The target was a DUF5329 domain-containing protein from Sphaerotilaceae.

Target sequence: MRPSLSPIFLAVAFSASLAVPMSAWADPLPPGAKAEVTALLGKLTASSCEFNRNGDWHSAAEAKSHLERKLSYLEDKNLVKTAEQFIERGASKSSMSGKPYLVRCGGAAPVESKTWLTRELAAVRAAGKGASAPSPSR

Starting binder sequence: DPDAFTDEDQADFLLALLDLIDNIPSIIRKLIRYLLEAGPSEEEAEAAIQLALQQIQDNIDLFFKVFNANREERIEARKAAAQ

Modelled complex:
């Protein structure tokens, strides 16, 4: 008997894949907050920042991957609703040791990840206020 | 039930486990760098390996210590809220 995994199954699978792939059936952040967190993690990689966890420096790519795994699990448990909550619960300090995470970018002195991410969140929000919203310089 | 293993306990456990697991490659990478670059004697290499193993064990011990302490605080908070 030759199974017919034929065009009908492929068409259904193709239609499902056109329905925007998402992180599984997790209980996700609201779309606005998800966009903000995505932008924050993009700033790490775009700036080539390093990320200190428990005394060791990691690349921006390693940091992004680590924080994305934490975000995914917090979403799965419905424990995060805002970018601020993600910064506090997942990106401020080691869940293993309680030690603060640090960020350093482009040879600058390290700062606490909570401070850095909070500042960058404000910048993300300022940029999102519209095309005609300039940097404040009044 | 204040002693239940809640979704928050599970999340805290897995978040802490992610940190633990992601720390181990750093320890191993530092060990390998030392062995390749410093050219240690056999005795020095063995001591460095033993130190790296102890660091991994110390990380495991810290993981349980912090997780259990945090969970105890959440249990006490739930008991207080239920009273």
């Amino acid at each position: 008997m030759r199974p017919s995994l034929s065009p009908i199954f492929l068409a259904v699978a193709f239609s499902a894949s056109l329905a925007v792939p998402m992180s599984a059936w997790a209980d996700p952040l609201p779309p606005g907050a998800k966009a903000e967190v995505t932008a924050l993690l993009g700033k790490l990689t775009a700036s080539s920042c390093e990320f200190n966890r428990n005394g060791d420096w990691h690349s921006a790519a390693e940091a992004k991957s680590h924080l994305e795994r934490k975000l995914s699990y917090l979403e799965d448990k419905n424990l995060v609703k805002t970018a601020e909550q993600f910064i506090e619960r997942g990106a401020s300090k080691s869940s293993m040791s309680g030690k603060p995470y640090l960020v350093r970018c482009g040879g600058a002195a390290p700062v606490e990840s909570k401070t850095w991410l909070t500042r960058e969140l404000a910048a993300v929000r300022a940029a999102g206020k519209g095309a005609s919203a300039p940097s404040p310089s009044r | 039930d204040p002693d239940a293993f809640t979704d928050e306990d599970q999340a805290d456990f897995l978040l802490a486990l992610l940190d633990l697991i992601d720390n181990i490659p750093s320890i191993i990478r530092k060990l390998i760098r030392y062995l390749l670059e410093a050219g240690p004697s056999e005795e020095e290499a063995e001591a460095a390996i033993q130190l790296a193993l102890q660091q991994i064990q110390d990380n495991i011990d810290l993981f349980f210590k912090v997780f259990n302490a945090n969970r105890e605080e959440r249990i006490e908070a739930r008991k207080a809220a239920a009273q």

Every structure and binding outcome here was predicted by computation, and none was measured experimentally.

## Variant 1

The first binder mutations, p.Asp19Glu/p.Asp22Asn/p.Ser26Asn, left computed binding essentially unchanged. In the binder's first helix, Glu19 kept a salt bridge to target Arg53 but lost the one to Lys70. Neutral Asn22 gave up its bridge to target Arg69, and position 26 still only grazed the target. The starting design remained the current lead.

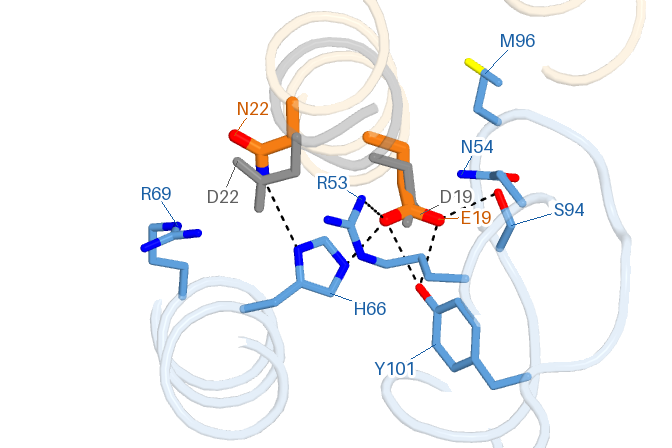
Mutations p.Asp19Glu/p.Asp22Asn near target Arg53, His66 and Arg69, with old side chains gray, new ones orange and target residues blue. The close-ups each come from a single predicted structure, whose polar contacts are dashed; the description keeps to bonds found in a majority of the models.

## Variant 2

With p.Gln10Trp/p.Asp19Leu, computed binding went down sharply, and no reliable pose emerged. Binder Gln10 had hydrogen-bonded to target Lys77, while Asp19 had engaged target Arg53, Lys70, His66 and Tyr101. Leucine offers neither charge nor side-chain hydrogen bonds, a likely problem in such polar surroundings.

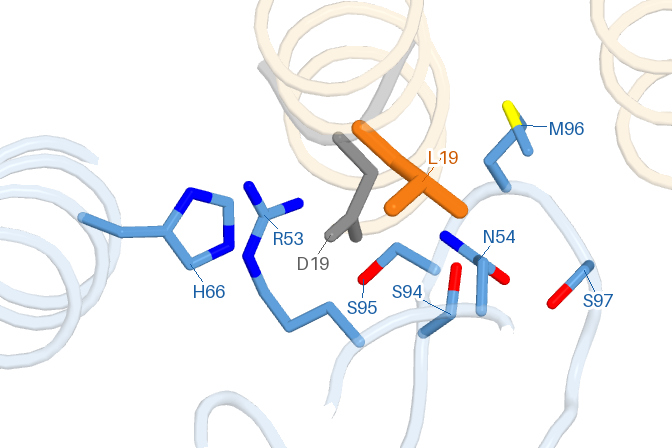
Mutation p.Asp19Leu, laid onto the earlier pose, near target Arg53, His66 and Ser94.

## Variant 3

The combination p.Asp7Arg/p.Leu15Val/p.Leu62His came out far behind in the prediction, without a dependable placement. Binder Leu15 had rested against target Lys70 and Leu74, which shorter valine might not reach. Binder Leu62, in the second helix, had contacted target Ser97, whereas Asp7 was peripheral.

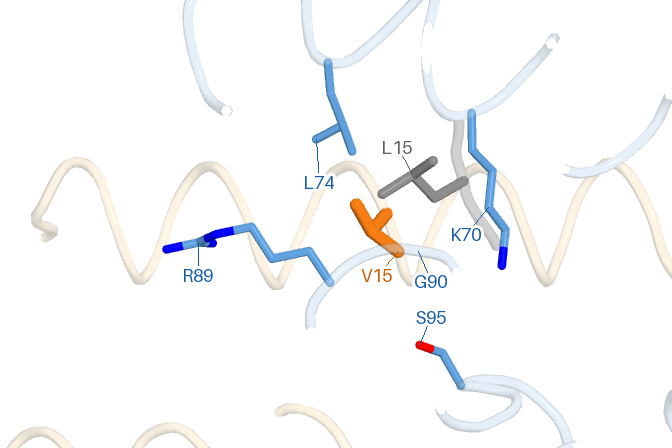
Mutation p.Leu15Val near target Lys70 and Leu74.

## Variant 4

Next, p.Asp19His/p.Val66Leu was predicted to be very harmful, leaving the pose uncertain. Histidine removed the binder's negative charge beside target Arg53 and Lys70, and leucine added bulk where Val66 had met the target's Met96–Ser97 loop. Either could have been responsible.

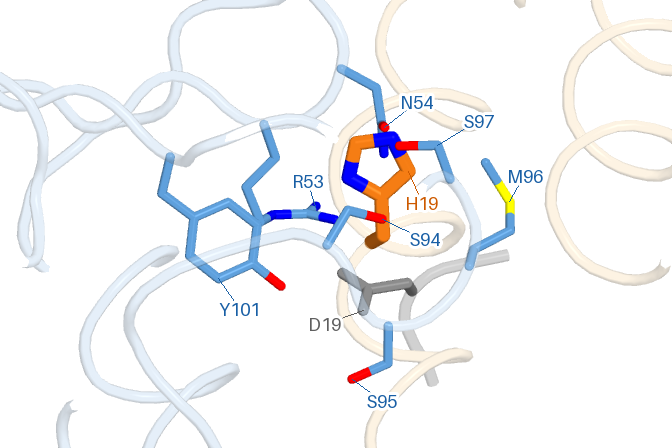
Mutation p.Asp19His, laid onto the earlier pose, near target Arg53, Ser94 and Tyr101.

## Variant 5

The pair p.Asp22Asn/p.Leu62Gln was predicted to destabilize the complex. Binder Asn22 kept a hydrogen bond to target His66 but lost Arg69 and Arg53, although Gln62 gained a bond to the backbone of target Ser97. Since Asn22 had been tolerated in variant 1, Gln62 or the combination may have been the problem.

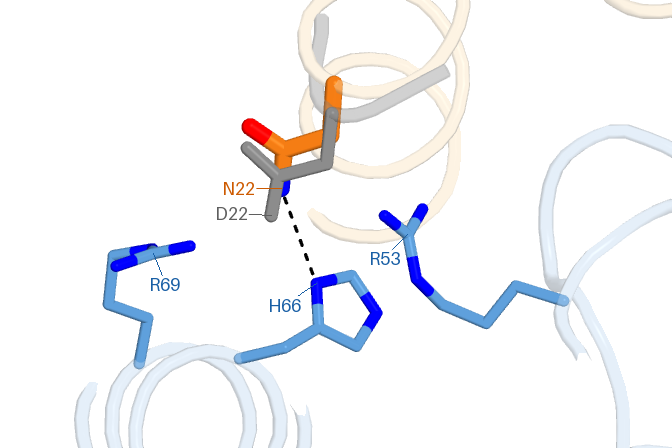
Mutation p.Asp22Asn near target Arg53, His66 and Arg69.

## Variant 6

Computed binding went down steeply for p.Glu8Gln/p.Leu15Ser/p.Leu20Asp, which found no convincing pose. Binder Glu8 had been marginal, but Leu15 had covered target Leu74, and Leu20 had lain against target Met96. Making both leucines polar probably weakened the hydrophobic packing.

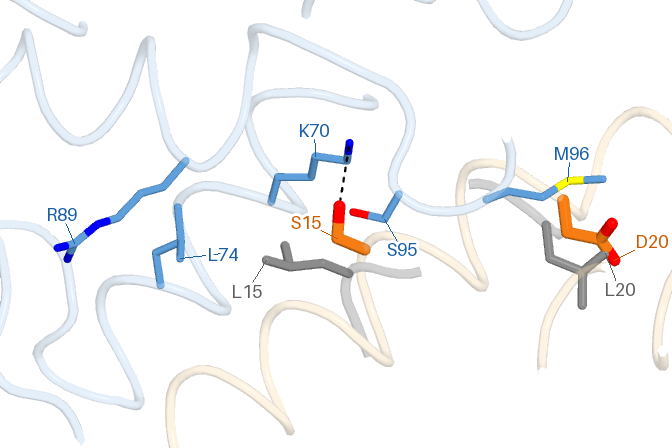
Mutations p.Leu15Ser/p.Leu20Asp near target Lys70, Leu74 and Met96.

## Variant 7

The pair p.Leu18Ile/p.Asn23Asp came out far ahead in the prediction and became the current lead. Binder Ile18 lay against target Arg69 and Lys70, as leucine had. Asp23 kept the hydrogen bond to target Asn54 and turned the one to Arg53 into a salt bridge, while binder Asp19 lost its bridge to that arginine. An extra acid plausibly suited this basic patch, though neither mutation was tested alone.

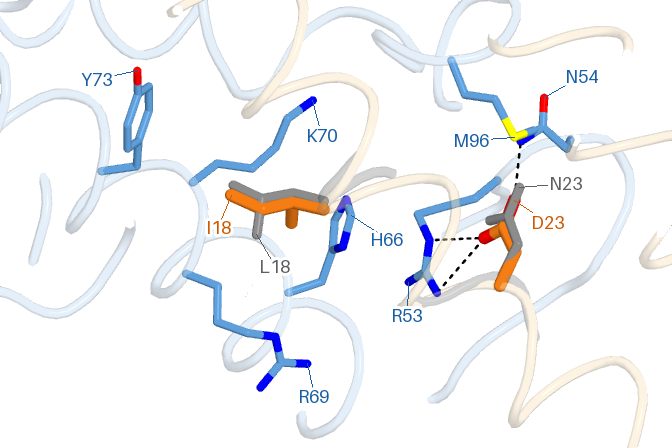
Mutations p.Leu18Ile/p.Asn23Asp near target Arg53, Asn54, Arg69 and Lys70, with the old binder laid onto the new pose.

## Variant 8

The mutations p.Ala38Gly/p.Ala82Gln were predicted to be harmless but brought no gain, so they were not kept. Neither binder position, one in each helix, made lasting contact with the target before or after.

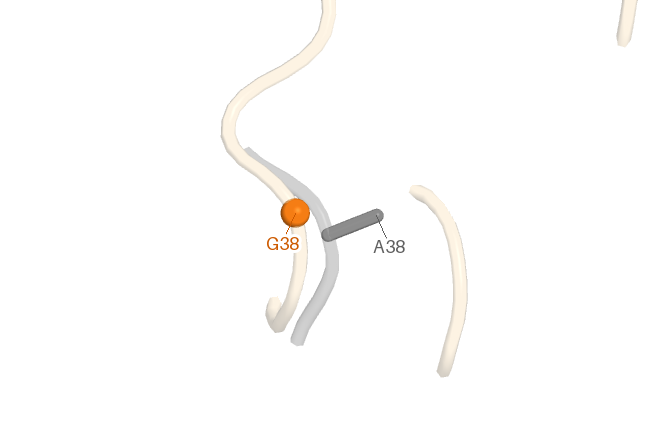
Mutation p.Ala38Gly, with the old binder laid onto the new pose and no target residue close enough to draw.

## Variant 9

With p.Phe13Leu/p.Ile21Met/p.Ser26Asn, computed binding went down. Binder Asn26 preserved the hydrogen bond that serine made to target Asp56 in the current lead, and added packing against His58. Binder positions 13 and 21 stayed off the target, so the contacts did not explain the decline.

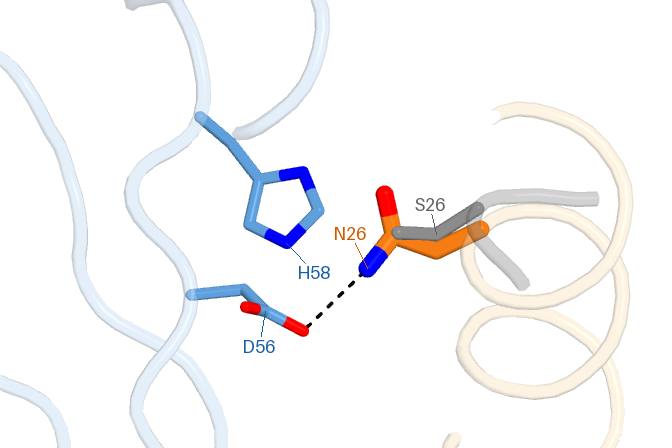
Mutation p.Ser26Asn near target Asp56 and His58, with the old binder laid onto the new pose.

## Variant 10

The set p.Leu14Gln/p.Leu15Ile/p.Gln54Arg came out level in the prediction and was not adopted. Binder Gln14 still leaned on target Tyr73, and Ile15 retained leucine's packing against target Lys70, Tyr73 and Leu74. Binder position 54 remained outside the interface. Unlike valine or serine, isoleucine preserved leucine's size, perhaps what position 15 needed.

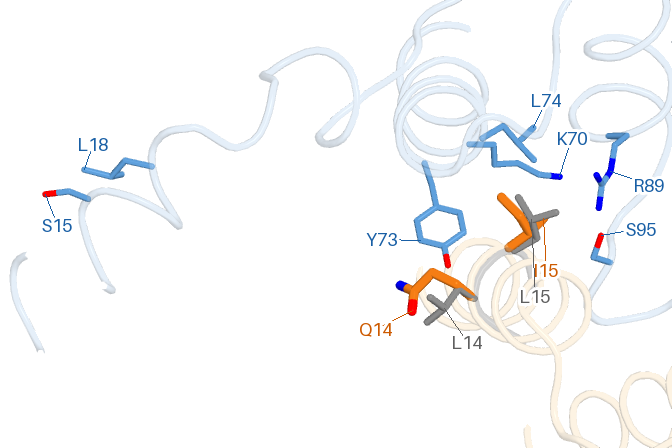
Mutations p.Leu14Gln/p.Leu15Ile near target Lys70, Tyr73 and Leu74.

## Variant 11

Together, p.Ile24Glu/p.Leu62Asn/p.Val66Ile were predicted to destabilize the complex severely. Binder Asn62 traded packing on target Ser97 for a hydrogen bond to its backbone, and both Ile66 and Asn59 lost their packing against target Met96. Glu24 did not engage the target, but replacing a hydrophobic residue there might have disturbed the binder's fold.

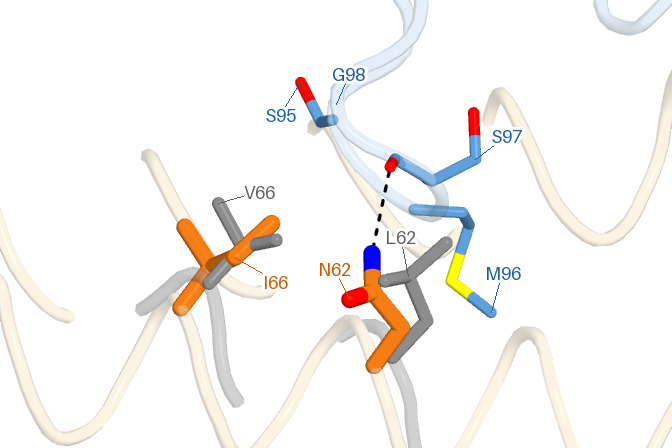
Mutations p.Leu62Asn/p.Val66Ile near target Met96 and Ser97.

## Variant 12

For p.Glu8Asp/p.Ala16Leu/p.Ile24Trp, computed binding went down a long way. Shortening binder Glu8 broke the salt bridge it made to target Arg89 in the current lead. Leu16 reached beyond target Ser95 to Met96, while binder Asn59 lost Met96 and Leu62 lost Ser97, suggesting crowding at this loop. Binder position 24 again made no lasting contact.

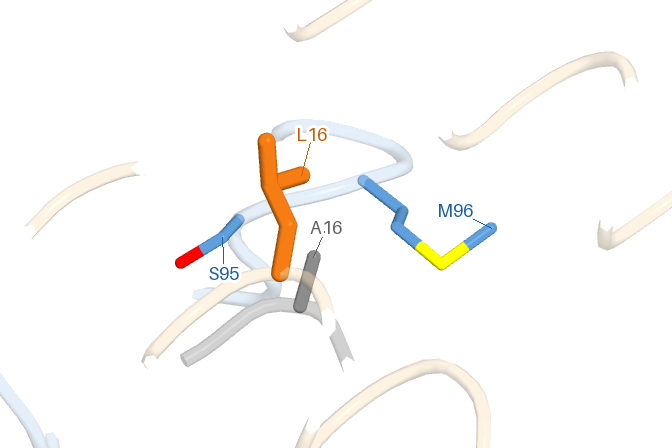
Mutation p.Ala16Leu near target Ser95 and Met96.

## Variant 13

The combination p.Gln10Ile/p.Arg29Leu/p.Val66Ile was predicted to be harmful. The nonpolar replacements cost binder position 10 its hydrogen bond to target Lys77, and position 29 its salt bridge to target Glu62. Ile66, though larger than valine, only brushed the target's Met96 loop.

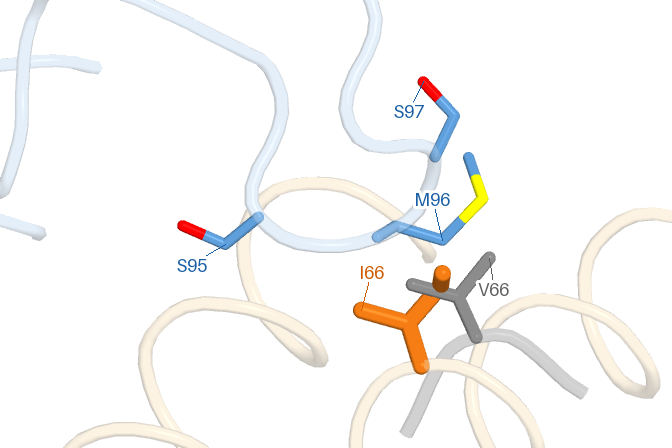
Mutation p.Val66Ile near target Ser95, Met96 and Ser97.

## Variant 14

The set p.Gln10Arg/p.Ser26Tyr/p.Lys30Arg came out behind in the prediction. Binder Arg30 conserved the salt bridge to target Asp56, but Tyr26 exchanged a hydrogen bond to that residue for packing against it and His58. Arg10 lost the bond to target Lys77, whose positive charge may have repelled it.

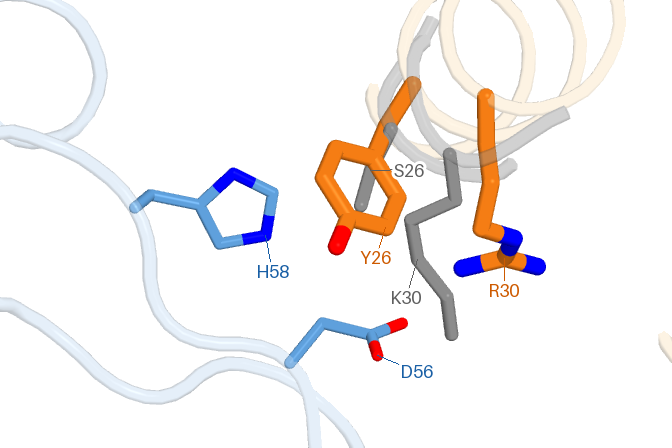
Mutations p.Ser26Tyr/p.Lys30Arg near target Asp56 and His58.

## Variant 15

A large predicted destabilization followed p.Leu17Pro/p.Lys30Asp/p.Gln54Arg, and the pose shifted. Reversing the charge at binder position 30 removed its salt bridge to target Asp56. Binder positions 17 and 54 stayed clear of the target, but proline may have distorted the first helix, which carried most of the interface.

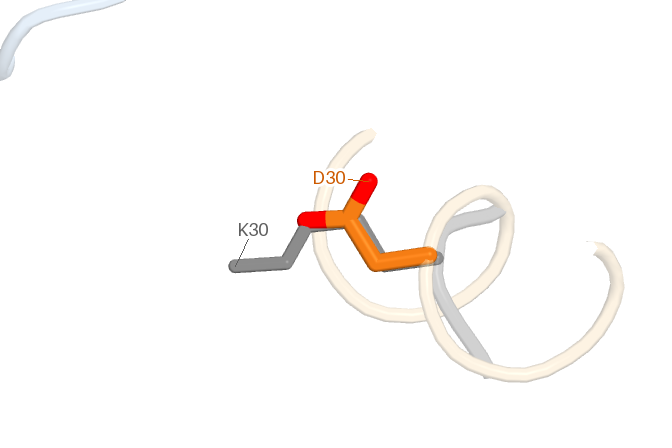
Mutation p.Lys30Asp, with the old binder laid onto the new pose and no target residue close enough to draw.

## Variant 16

With p.Leu14Gln/p.Pro25Val/p.Leu62Ile, computed binding went up, making this the current lead. Binder Gln14 and Ile62 kept their packing on target Tyr73 and Ser97, respectively. Binder Asp19 gained packing on target His66 and a hydrogen bond to Ser94, while binder Glu8 and Gln10 lost their bonds to the target. Position 25 stayed outside the interface, but removing its proline may have steadied the helix. No mutation could be credited alone.

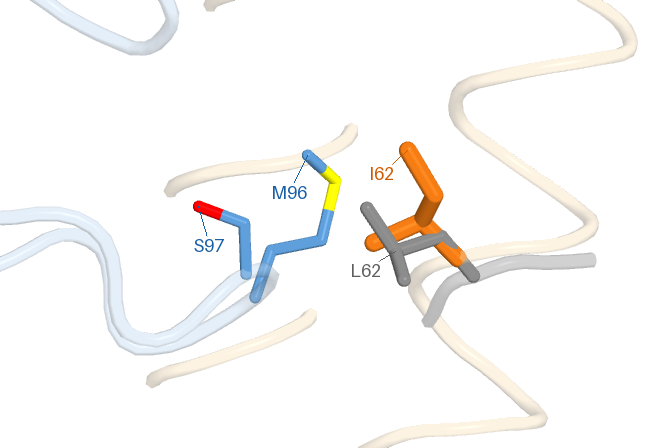
Mutation p.Leu62Ile near target Met96 and Ser97.

## Variant 17

The mutations p.Gln14Ile/p.Leu20Val/p.Asp22Gln were predicted to be strongly harmful. Binder Ile14 and Val20 still touched target Tyr73 and Met96, respectively. Gln22 reduced the salt bridge with target Arg69 to a hydrogen bond and lost the bond to His66. Since neutral asparagine had once been tolerated there, lost charge alone seemed an incomplete explanation.

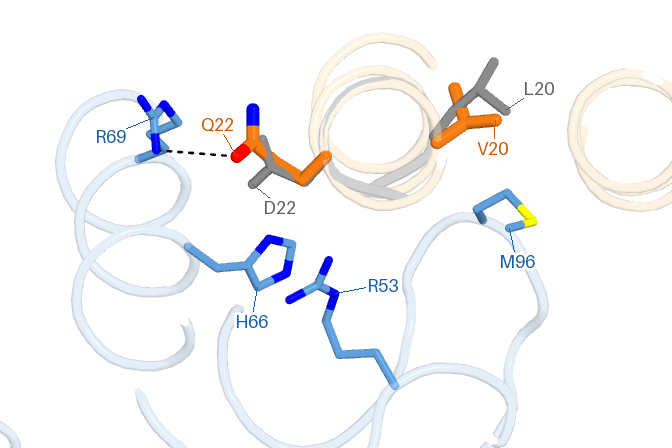
Mutations p.Leu20Val/p.Asp22Gln near target His66, Arg69 and Met96.

## Variant 18

The pair p.Asp19Asn/p.Val66Ile came out far behind in the prediction. Binder Asn19 still hydrogen-bonded to target His66, Lys70 and Tyr101, but lost the salt bridge and its hold on target Ser94 through Met96. Ile66 kept target Met96 but lost Ser97. Both positions had repeatedly changed in poorer variants, so the blame could not be divided.

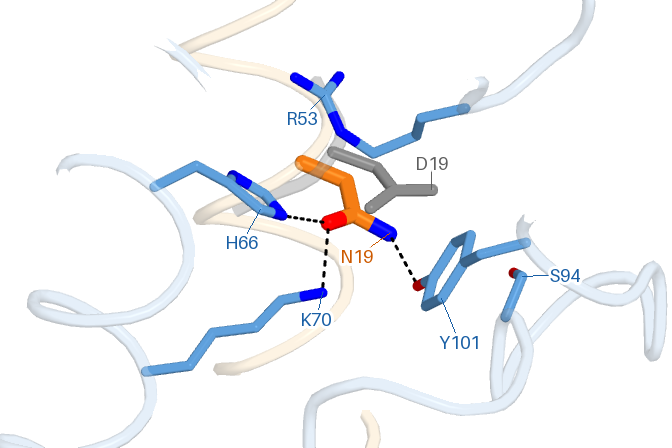
Mutation p.Asp19Asn near target His66, Lys70, Ser94 and Tyr101, with the old binder laid onto the new pose.

## What the predictions favored

Variant 16 was the best overall, far ahead of the start in predicted binding and with a confidently modelled interface. It carried p.Leu14Gln/p.Leu18Ile/p.Asn23Asp/p.Pro25Val/p.Leu62Ile.

Final binder sequence: DPDAFTDEDQADFQLALIDLIDDIVSIIRKLIRYLLEAGPSEEEAEAAIQLALQQIQDNIDIFFKVFNANREERIEARKAAAQ

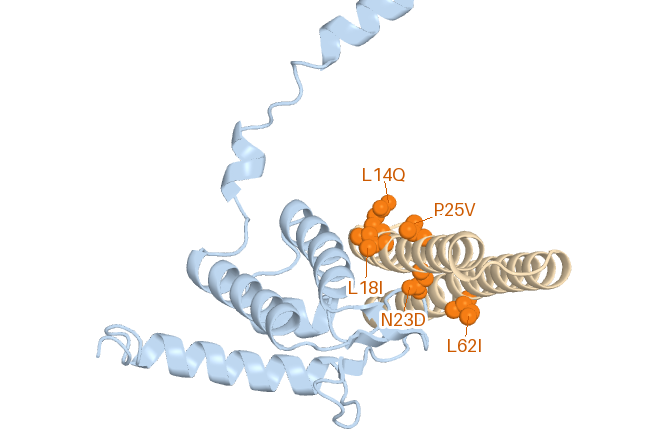
The final complex, with the target pale blue, the binder pale orange and side chains that differ from the start as orange spheres.

The predictions favored acids at binder positions 19, 22 and 23, facing target Lys70, Arg69 and Arg53, respectively. Position 19 appeared central: glutamate was tolerated, but every variant lacking an acid there fell far behind. Binder Lys30 supplied a complementary positive charge for target Asp56.

Around these charges, the models favored leucine or isoleucine at binder positions 15 and 18 against the target's Arg69–Leu74 helical stretch, with glutamine acceptable at position 14. The target's Ser95–Ser97 loop was best served by small Ala16 and hydrophobic Leu20, Ile62, Phe63 and Val66 on the binder, alongside Asn59.

Because mutations always came in groups, the warnings remained inferences. On the binder, the predictions argued against shrinking position 15, enlarging 16 or 66, making 20 or 62 polar, placing an acid at 30, and putting proline within the first helix.